# Fitting a helical minibinder to the loops of DsbC

How can a set of helices grip a surface built largely from loops? The site on the disulphide bond corrector protein DsbC from Chitinophaga mixes prolines, cysteines and hydrophobic side chains with charged residues and exposed backbone. A binder has to cover the greasy parts without denying the polar groups their partners.

The target sequence, possibly a single domain of the protein: MKKISFTLMLLLTGLFTAFGHTATPAPQPIQWRYSAQKTGNGEAILRITATLADGWHLFALNNPANSPVRMAFTFLPDPDYRMEGNVSQPEPITRFEKLFGADISYFENEVVFQQKVRLTGKTATVKGNIEFTVCGPRQCLPPETIAFSIFIK

The starting 89-residue minibinder: MTPLERFEETAAAKLLKVLKSEEKARLLFEKFKNNPDVFFENNPQYKDIYAKMNEDEMYDYFIEVMTEGAKDPKLRQQTSLSFLPLVMQ

Predicted structure:
């Protein structure tokens, strides 16, 4: 015997009580740090470092763009610099996930992303955004977008 | 399209594909059974409801909740945030 009526009633009740979207502040499982280093000949390397709390995963750049767990860097155009190539990452942890029918790649603990930049002059400020998703042992946070500003001196 | 909208649509699409396969639907349900607190962290309203059910009732209810949540734009965010942690178990 199906309990669809009971289930539907409790589902609606659950929707009412689920406004807890505003209940507990989200954990802060990731911290970002930025640096830059001139490498000579008008070039610099940006280093974008994520540090993760124990048990938290940052999904990697090489997941497909249409994945729910995608990551993306956006750099604002500016006459003081040009990006050379794409953001690089170290080798991620990769796991085949049967429920997705695909590999999922992610980082734990700490990861450094690098981007080569060609400078027009001696200094530049590189601004941009990072779109990312993190999951911990019991929850995933909604995708976030953060802004950064990196001074190259 | 905002990053949240993209997440909701892609996760919901993946979930509906999972639920169309009996094998994958059972696998997802086993992930829920093995660590139900992962699901209840985002869905505390369901905890007492499941406690009153046998396994077949739990399966039918879980599949119904996840299917309706993936199809309904008003529920899609909560459903997507419930699905992804179960996958990552």
């Amino acid at each position: 015997m199906k309990k669809i009526s009971f289930t539907l009633m409790l589902l609606l009740t659950g929707l009412f009580t689920a406004f807890g979207h505003t209940a507990t502040p989200a954990p802060q499982p990731i911290q970002w740090r930025y640096s830059a280093q001139k490498t000579g000949n008008g070039e610099a390397i940006l280093r974008i470092t994520a540090t993760l709390a124990d048990g938290w995963h940052l999904f990697a750049l090489n997941n497909p763009a249409n994945s729910p767990v995608r990551m993306a860097f956006t750099f604002l155009p500016d006459p003081d610099y040009r990006m050379e190539g794409n953001v690089s990452q170290p080798e991620p942890i990769t796991r085949f996930e049967k429920l997705f029918g695909a590999d999922i790649s992610y980082f734990e603990n700490e990861v450094v992303f690098q981007q080569k930049v060609r400078l027009t002059g001696k200094t530049a400020t590189v601004k941009g955004n990072i779109e990312f998703t993190v999951c911990g042992p019991r929850q995933c946070l909604p995708p976030e977008t953060i802004a950064f500003s990196i001074f190259i001196k | 399209m905002t990053p949240l909208e993209r997440f909701e649509e892609t996760a919901a699409a993946k979930l509906l594909k999972v639920l169309k396969s009996e094998e994958k639907a059972r696998l997802l349900f086993e992930k829920f059974k093995n660590n139900p607190d992962v699901f209840f962290e985002n869905n505390p309203q369901y905890k007492d409801i499941y406690a009153k059910m046998n396994e077949d009732e739990m399966y039918d209810y879980f599949i119904e909740v996840m299917t309706e949540g993936a199809k309904d734009p008003k529920l899609r965010q909560q459903t997507s945030l419930s699905f992804l942690p179960l996958v990552m178990q």

All structures and binding effects here are computed, and none has been tested experimentally. Each variant mutates the binder and is compared with the baseline, the best design so far.

Variant 1. F7W enlarges a helix 1 residue that rests against the target's P68 and P143. The calculation strongly disfavors it. Tryptophan adds the target's P142 and a hydrogen bond to the P68 backbone, but the binder shifts and loses interactions with the target's K98, F100 and R138. The larger ring probably cannot fit without displacing the rest.

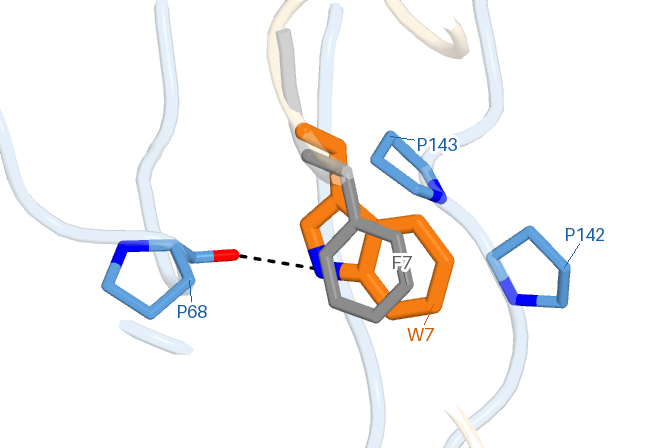
F7W beside target P68, P142 and P143, with the old side chain gray, the new one orange and target residues blue. The close-ups each come from a single predicted structure, whose polar contacts are dashed; the text counts only contacts that most of the models share.

Variant 2. L84V shortens a helix 6 leucine that touches the target's V69, C135 and C140. It ranks lower. Valine keeps C140 and meets P68 but loses the other two, suggesting that this hydrophobic patch needs leucine's reach.

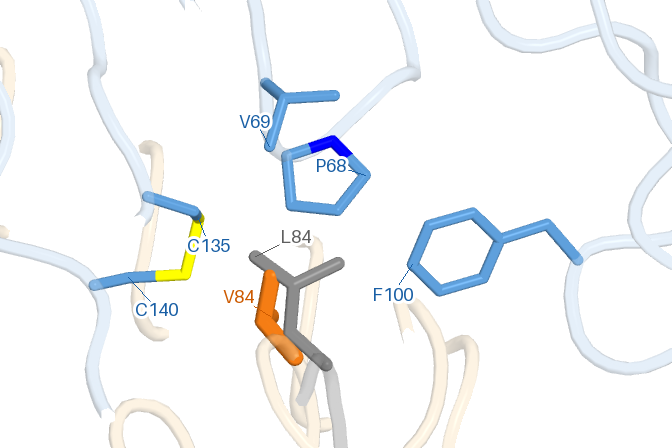
L84V with target P68, V69, F100, C135 and C140.

Variant 3. K14Q and S80A come together. The binder's K14 lies against the target's F100 and hydrogen bonds to its backbone, while S80 has no lasting contact. The pair is a better predicted binder and becomes the baseline. Glutamine stays against F100 but bonds to the target's L99 backbone, and A80 remains off the interface. Either mutation could be responsible.

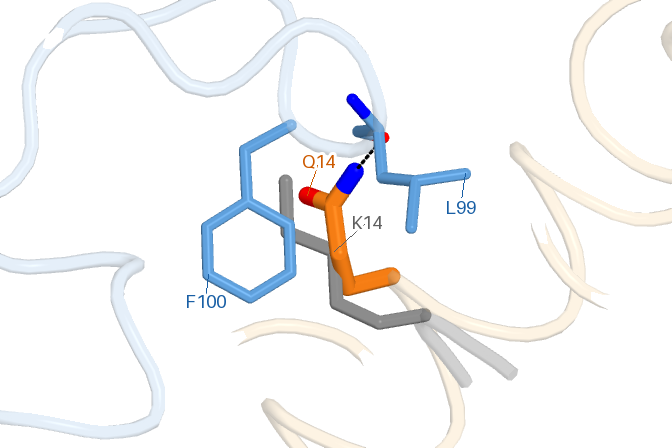
K14Q next to target L99 and F100.

Variant 4. K24L replaces a helix 2 lysine that only grazes the target's K98, L99 and G101. The ranking is essentially unchanged, so the baseline stays. Leucine settles against K98, while the binder's V87 loses a backbone hydrogen bond to the target's R95, perhaps cancelling any gain.

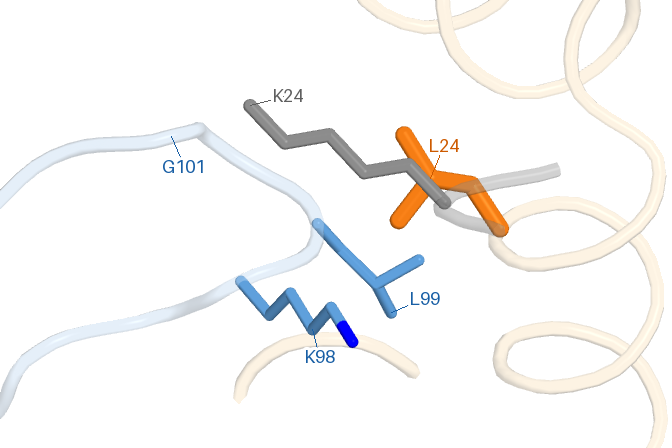
K24L near target K98, L99 and G101.

Variant 5. P3V alters the start of helix 1, where proline touches the target's E131. The calculation is about neutral, and proline is kept. Valine also reaches the target's P143, but extra contact at this edge seems worth little.

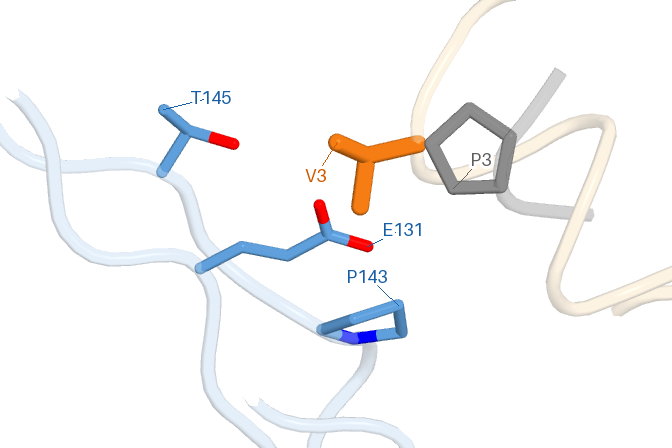
P3V with target E131, P143 and T145.

Variant 6. T10W puts a bulky ring where threonine meets the target's N66 and P68. This is computed to be highly unfavorable. Tryptophan hydrogen bonds to the N66 backbone and touches the target's S67, P68 and F100. However, the binder's Q14 and Q89 lose their hydrogen bonds and L84 leaves the target's V69, so the ring may be wedging the surfaces apart.

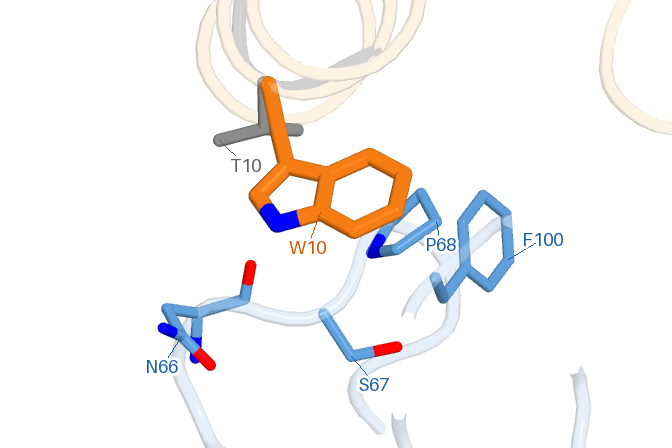
T10W among target N66, S67, P68 and F100, with the old binder laid onto the new pose.

Variant 7. L27M changes a helix 2 leucine lying against the target's K98 and L99. It ranks about level and is not adopted. The pose shifts, yet methionine keeps both partners, so either hydrophobic side chain appears adequate.

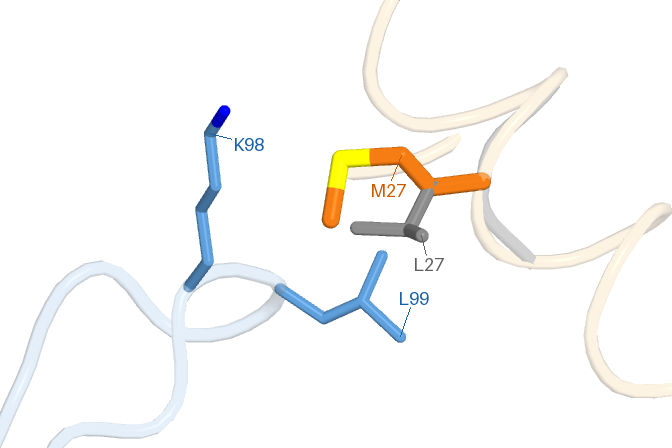
L27M by target K98 and L99, with the old binder overlaid on the new pose.

Variant 8. L28Y and P44A change a leucine touching the target's L99 and a helix 4 proline with no persistent target contact. The combination is far inferior by the score. The model cannot place this binder reliably, so there are no new contacts to interpret. Tyrosine might crowd L99, or losing proline might alter the binder's fold.

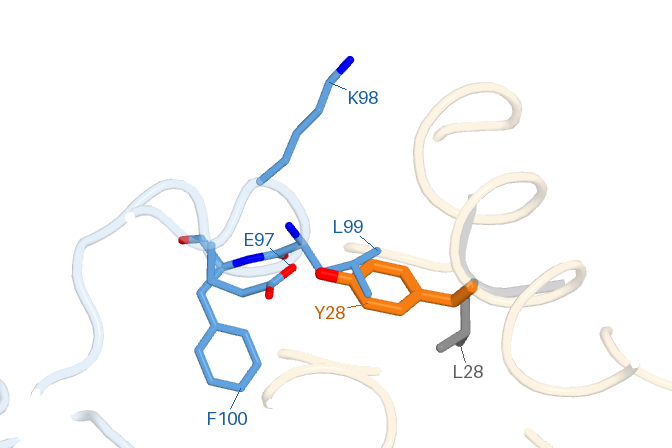
L28Y near target E97, K98, L99 and F100, with the variant laid onto the earlier design's pose.

Variant 9. P3S and P73E replace two prolines, the first touching the target's E131 and the second lacking a stable contact. This is a poorer predicted binder. Serine hydrogen bonds to the target's E131 and T145, while E73 finds no partner. These contacts do not explain the decline, and the two mutations cannot be separated.

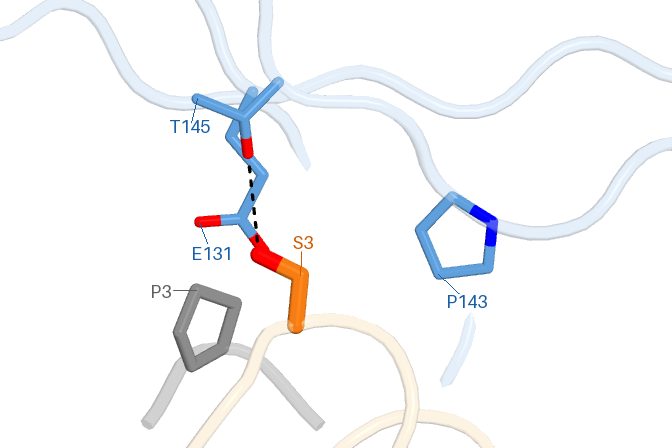
P3S with target E131, P143 and T145.

Variant 10. F7L swaps the ring against the target's P68 and P143 for a smaller aliphatic group. It ranks much lower, although leucine touches both prolines. Proline rings stack well on aromatic faces, so together with F7W this suggests a need for a flat ring of phenylalanine's size.

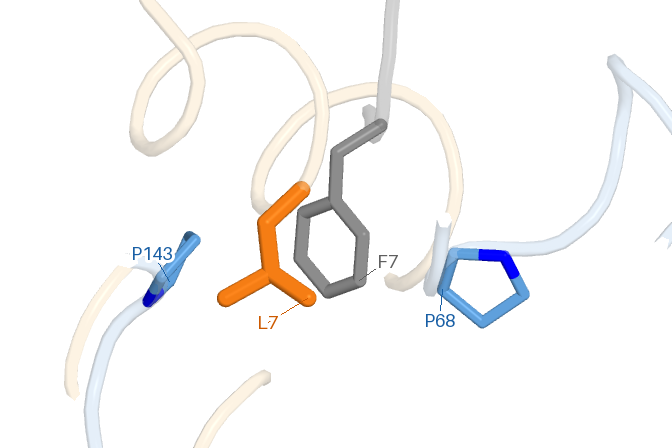
F7L alongside target P68 and P143.

Variant 11. K31H and L81N alter a lysine touching the target's L99 and a leucine covering its C140 and P142. The pair is heavily disfavored by the calculation. Histidine keeps L99, but asparagine loses P142 and only brushes C140, and the binder's Q14 loses its hydrogen bond. Uncovering a nonpolar patch is a plausible cause, though K31H may contribute.

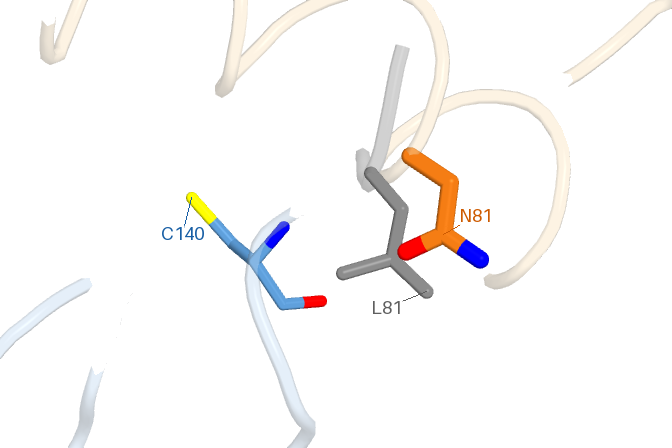
L81N near target C140, with the old binder laid onto the new pose.

Variant 12. E23T removes a helix 2 charge that has no consistent target contact in this baseline. The predicted effect is negligible, and glutamate stays. Threonine also has no partner, suggesting that the salt bridge between binder E23 and target K98 in the starting model is dispensable.

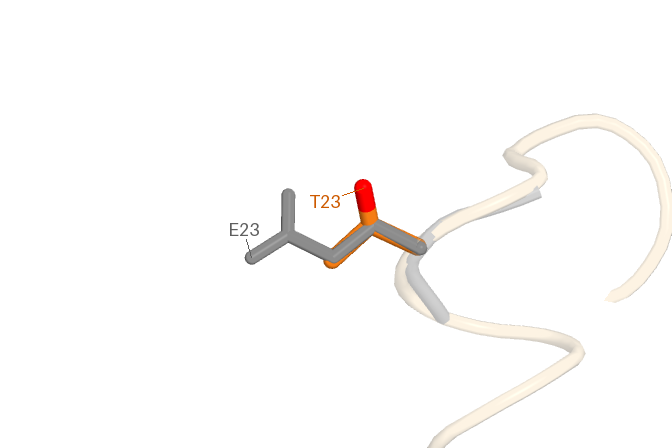
E23T with the old binder overlaid on the new pose and no target residue close enough to draw.

Variant 13. L28Q makes the binder's contact with the target's L99 polar. On its own, it is a far poorer predicted binder. Glutamine still touches L99, but the pose moves and the binder's V87 loses its backbone bond to the target's R95. An amide is probably a poor substitute for leucine's snug hydrocarbon surface.

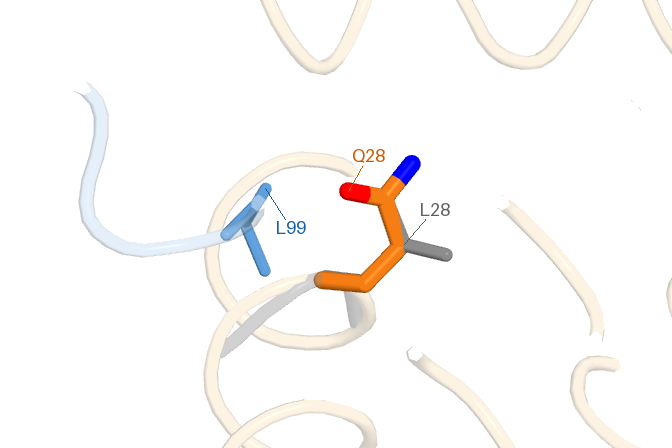
L28Q against target L99, with the old binder laid onto the new pose.

Variant 14. P3A and L81F change the proline by the target's E131 and the leucine over its C140 and P142. The result is inferior by the score. Alanine adds the target's P143 and phenylalanine adds its H21 and L141, while the binder's M88 loses a backbone bond to the target's R95. The ring may nudge helix 6 aside, but neither mutation is tested alone.

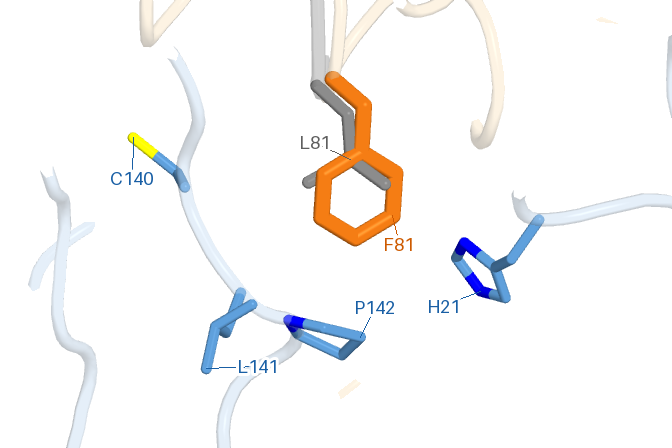
L81F with target H21, C140, L141 and P142.

Variant 15. P85V replaces a helix 6 proline touching the target's Q139 and C140. It is favored by the calculation and becomes the baseline. Valine keeps both contacts and adds the target's R138, whose backbone now hydrogen bonds to the binder's N42. The binder's L84 also reaches the target's F59. Some contacts go, including the bond from binder M88 to target R95, but relieving proline's backbone constraint may let the helix seat better.

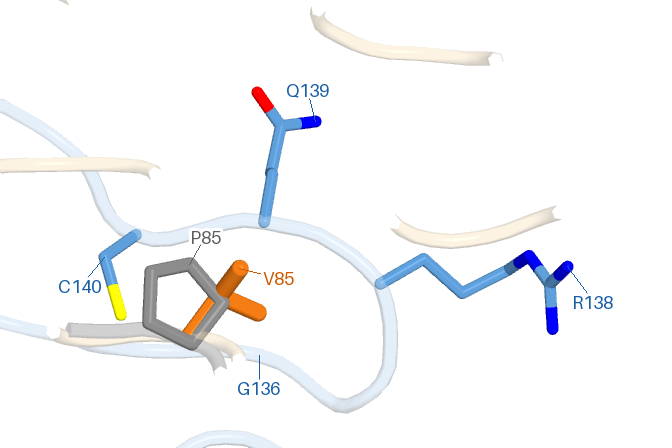
P85V beside target G136, R138, Q139 and C140.

Variant 16. Q14K restores lysine where glutamine touches the target's F100 and bonds to its L99 backbone. The two designs rank about equally, so glutamine stays. Lysine bonds to the F100 backbone instead and also touches the target's P68. Either donor seems to serve. This hints that S80A mattered in variant 3, although the background now differs.

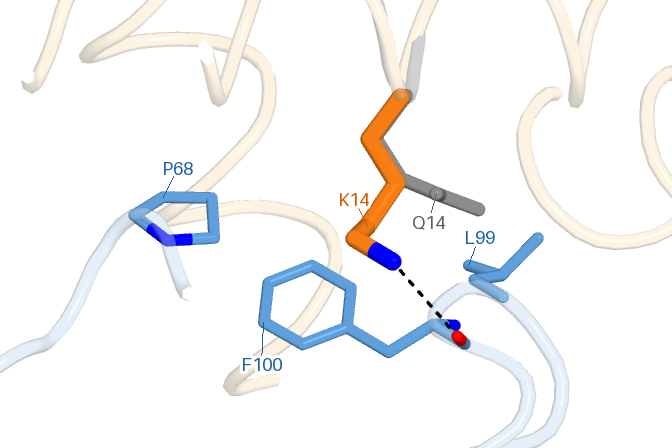
Q14K with target P68, L99 and F100.

The best design is variant 15, carrying K14Q, S80A and P85V. It ranks far higher than the start, and its interface is predicted with confidence.

Its sequence: MTPLERFEETAAAQLLKVLKSEEKARLLFEKFKNNPDVFFENNPQYKDIYAKMNEDEMYDYFIEVMTEGAKDPKLRQQTALSFLVLVMQ

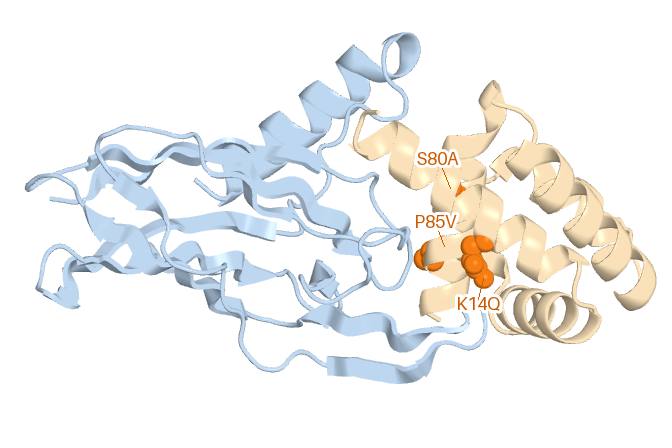
The final complex, with the target pale blue, the binder pale orange and side chains that differ from the start as orange spheres.

For this target, the predictions favor hydrophobic side chains of closely matched size. On helix 1, they prefer phenylalanine at binder position 7 against the target's P68 and P143, compact threonine over tryptophan at 10, and a hydrogen bond donor at 14. On helix 2, they favor leucine at 28 against the target's L99 and accept leucine or methionine at 27.

On helix 6, they favor leucine at 84, valine at 85 and, less certainly, leucine at 81, all around the target's C140. The binder's V87 and M88 extend the modelled hydrophobic surface and its E41 pairs with the target's R138, though these positions are untested.

The changes to avoid, by these calculations, are tryptophan at binder positions 7 or 10, a smaller side chain at 7 or 84, and a polar one at 28 or probably 81. An added contact or hydrogen bond appears to be worth little if it unsettles the rest of the interface.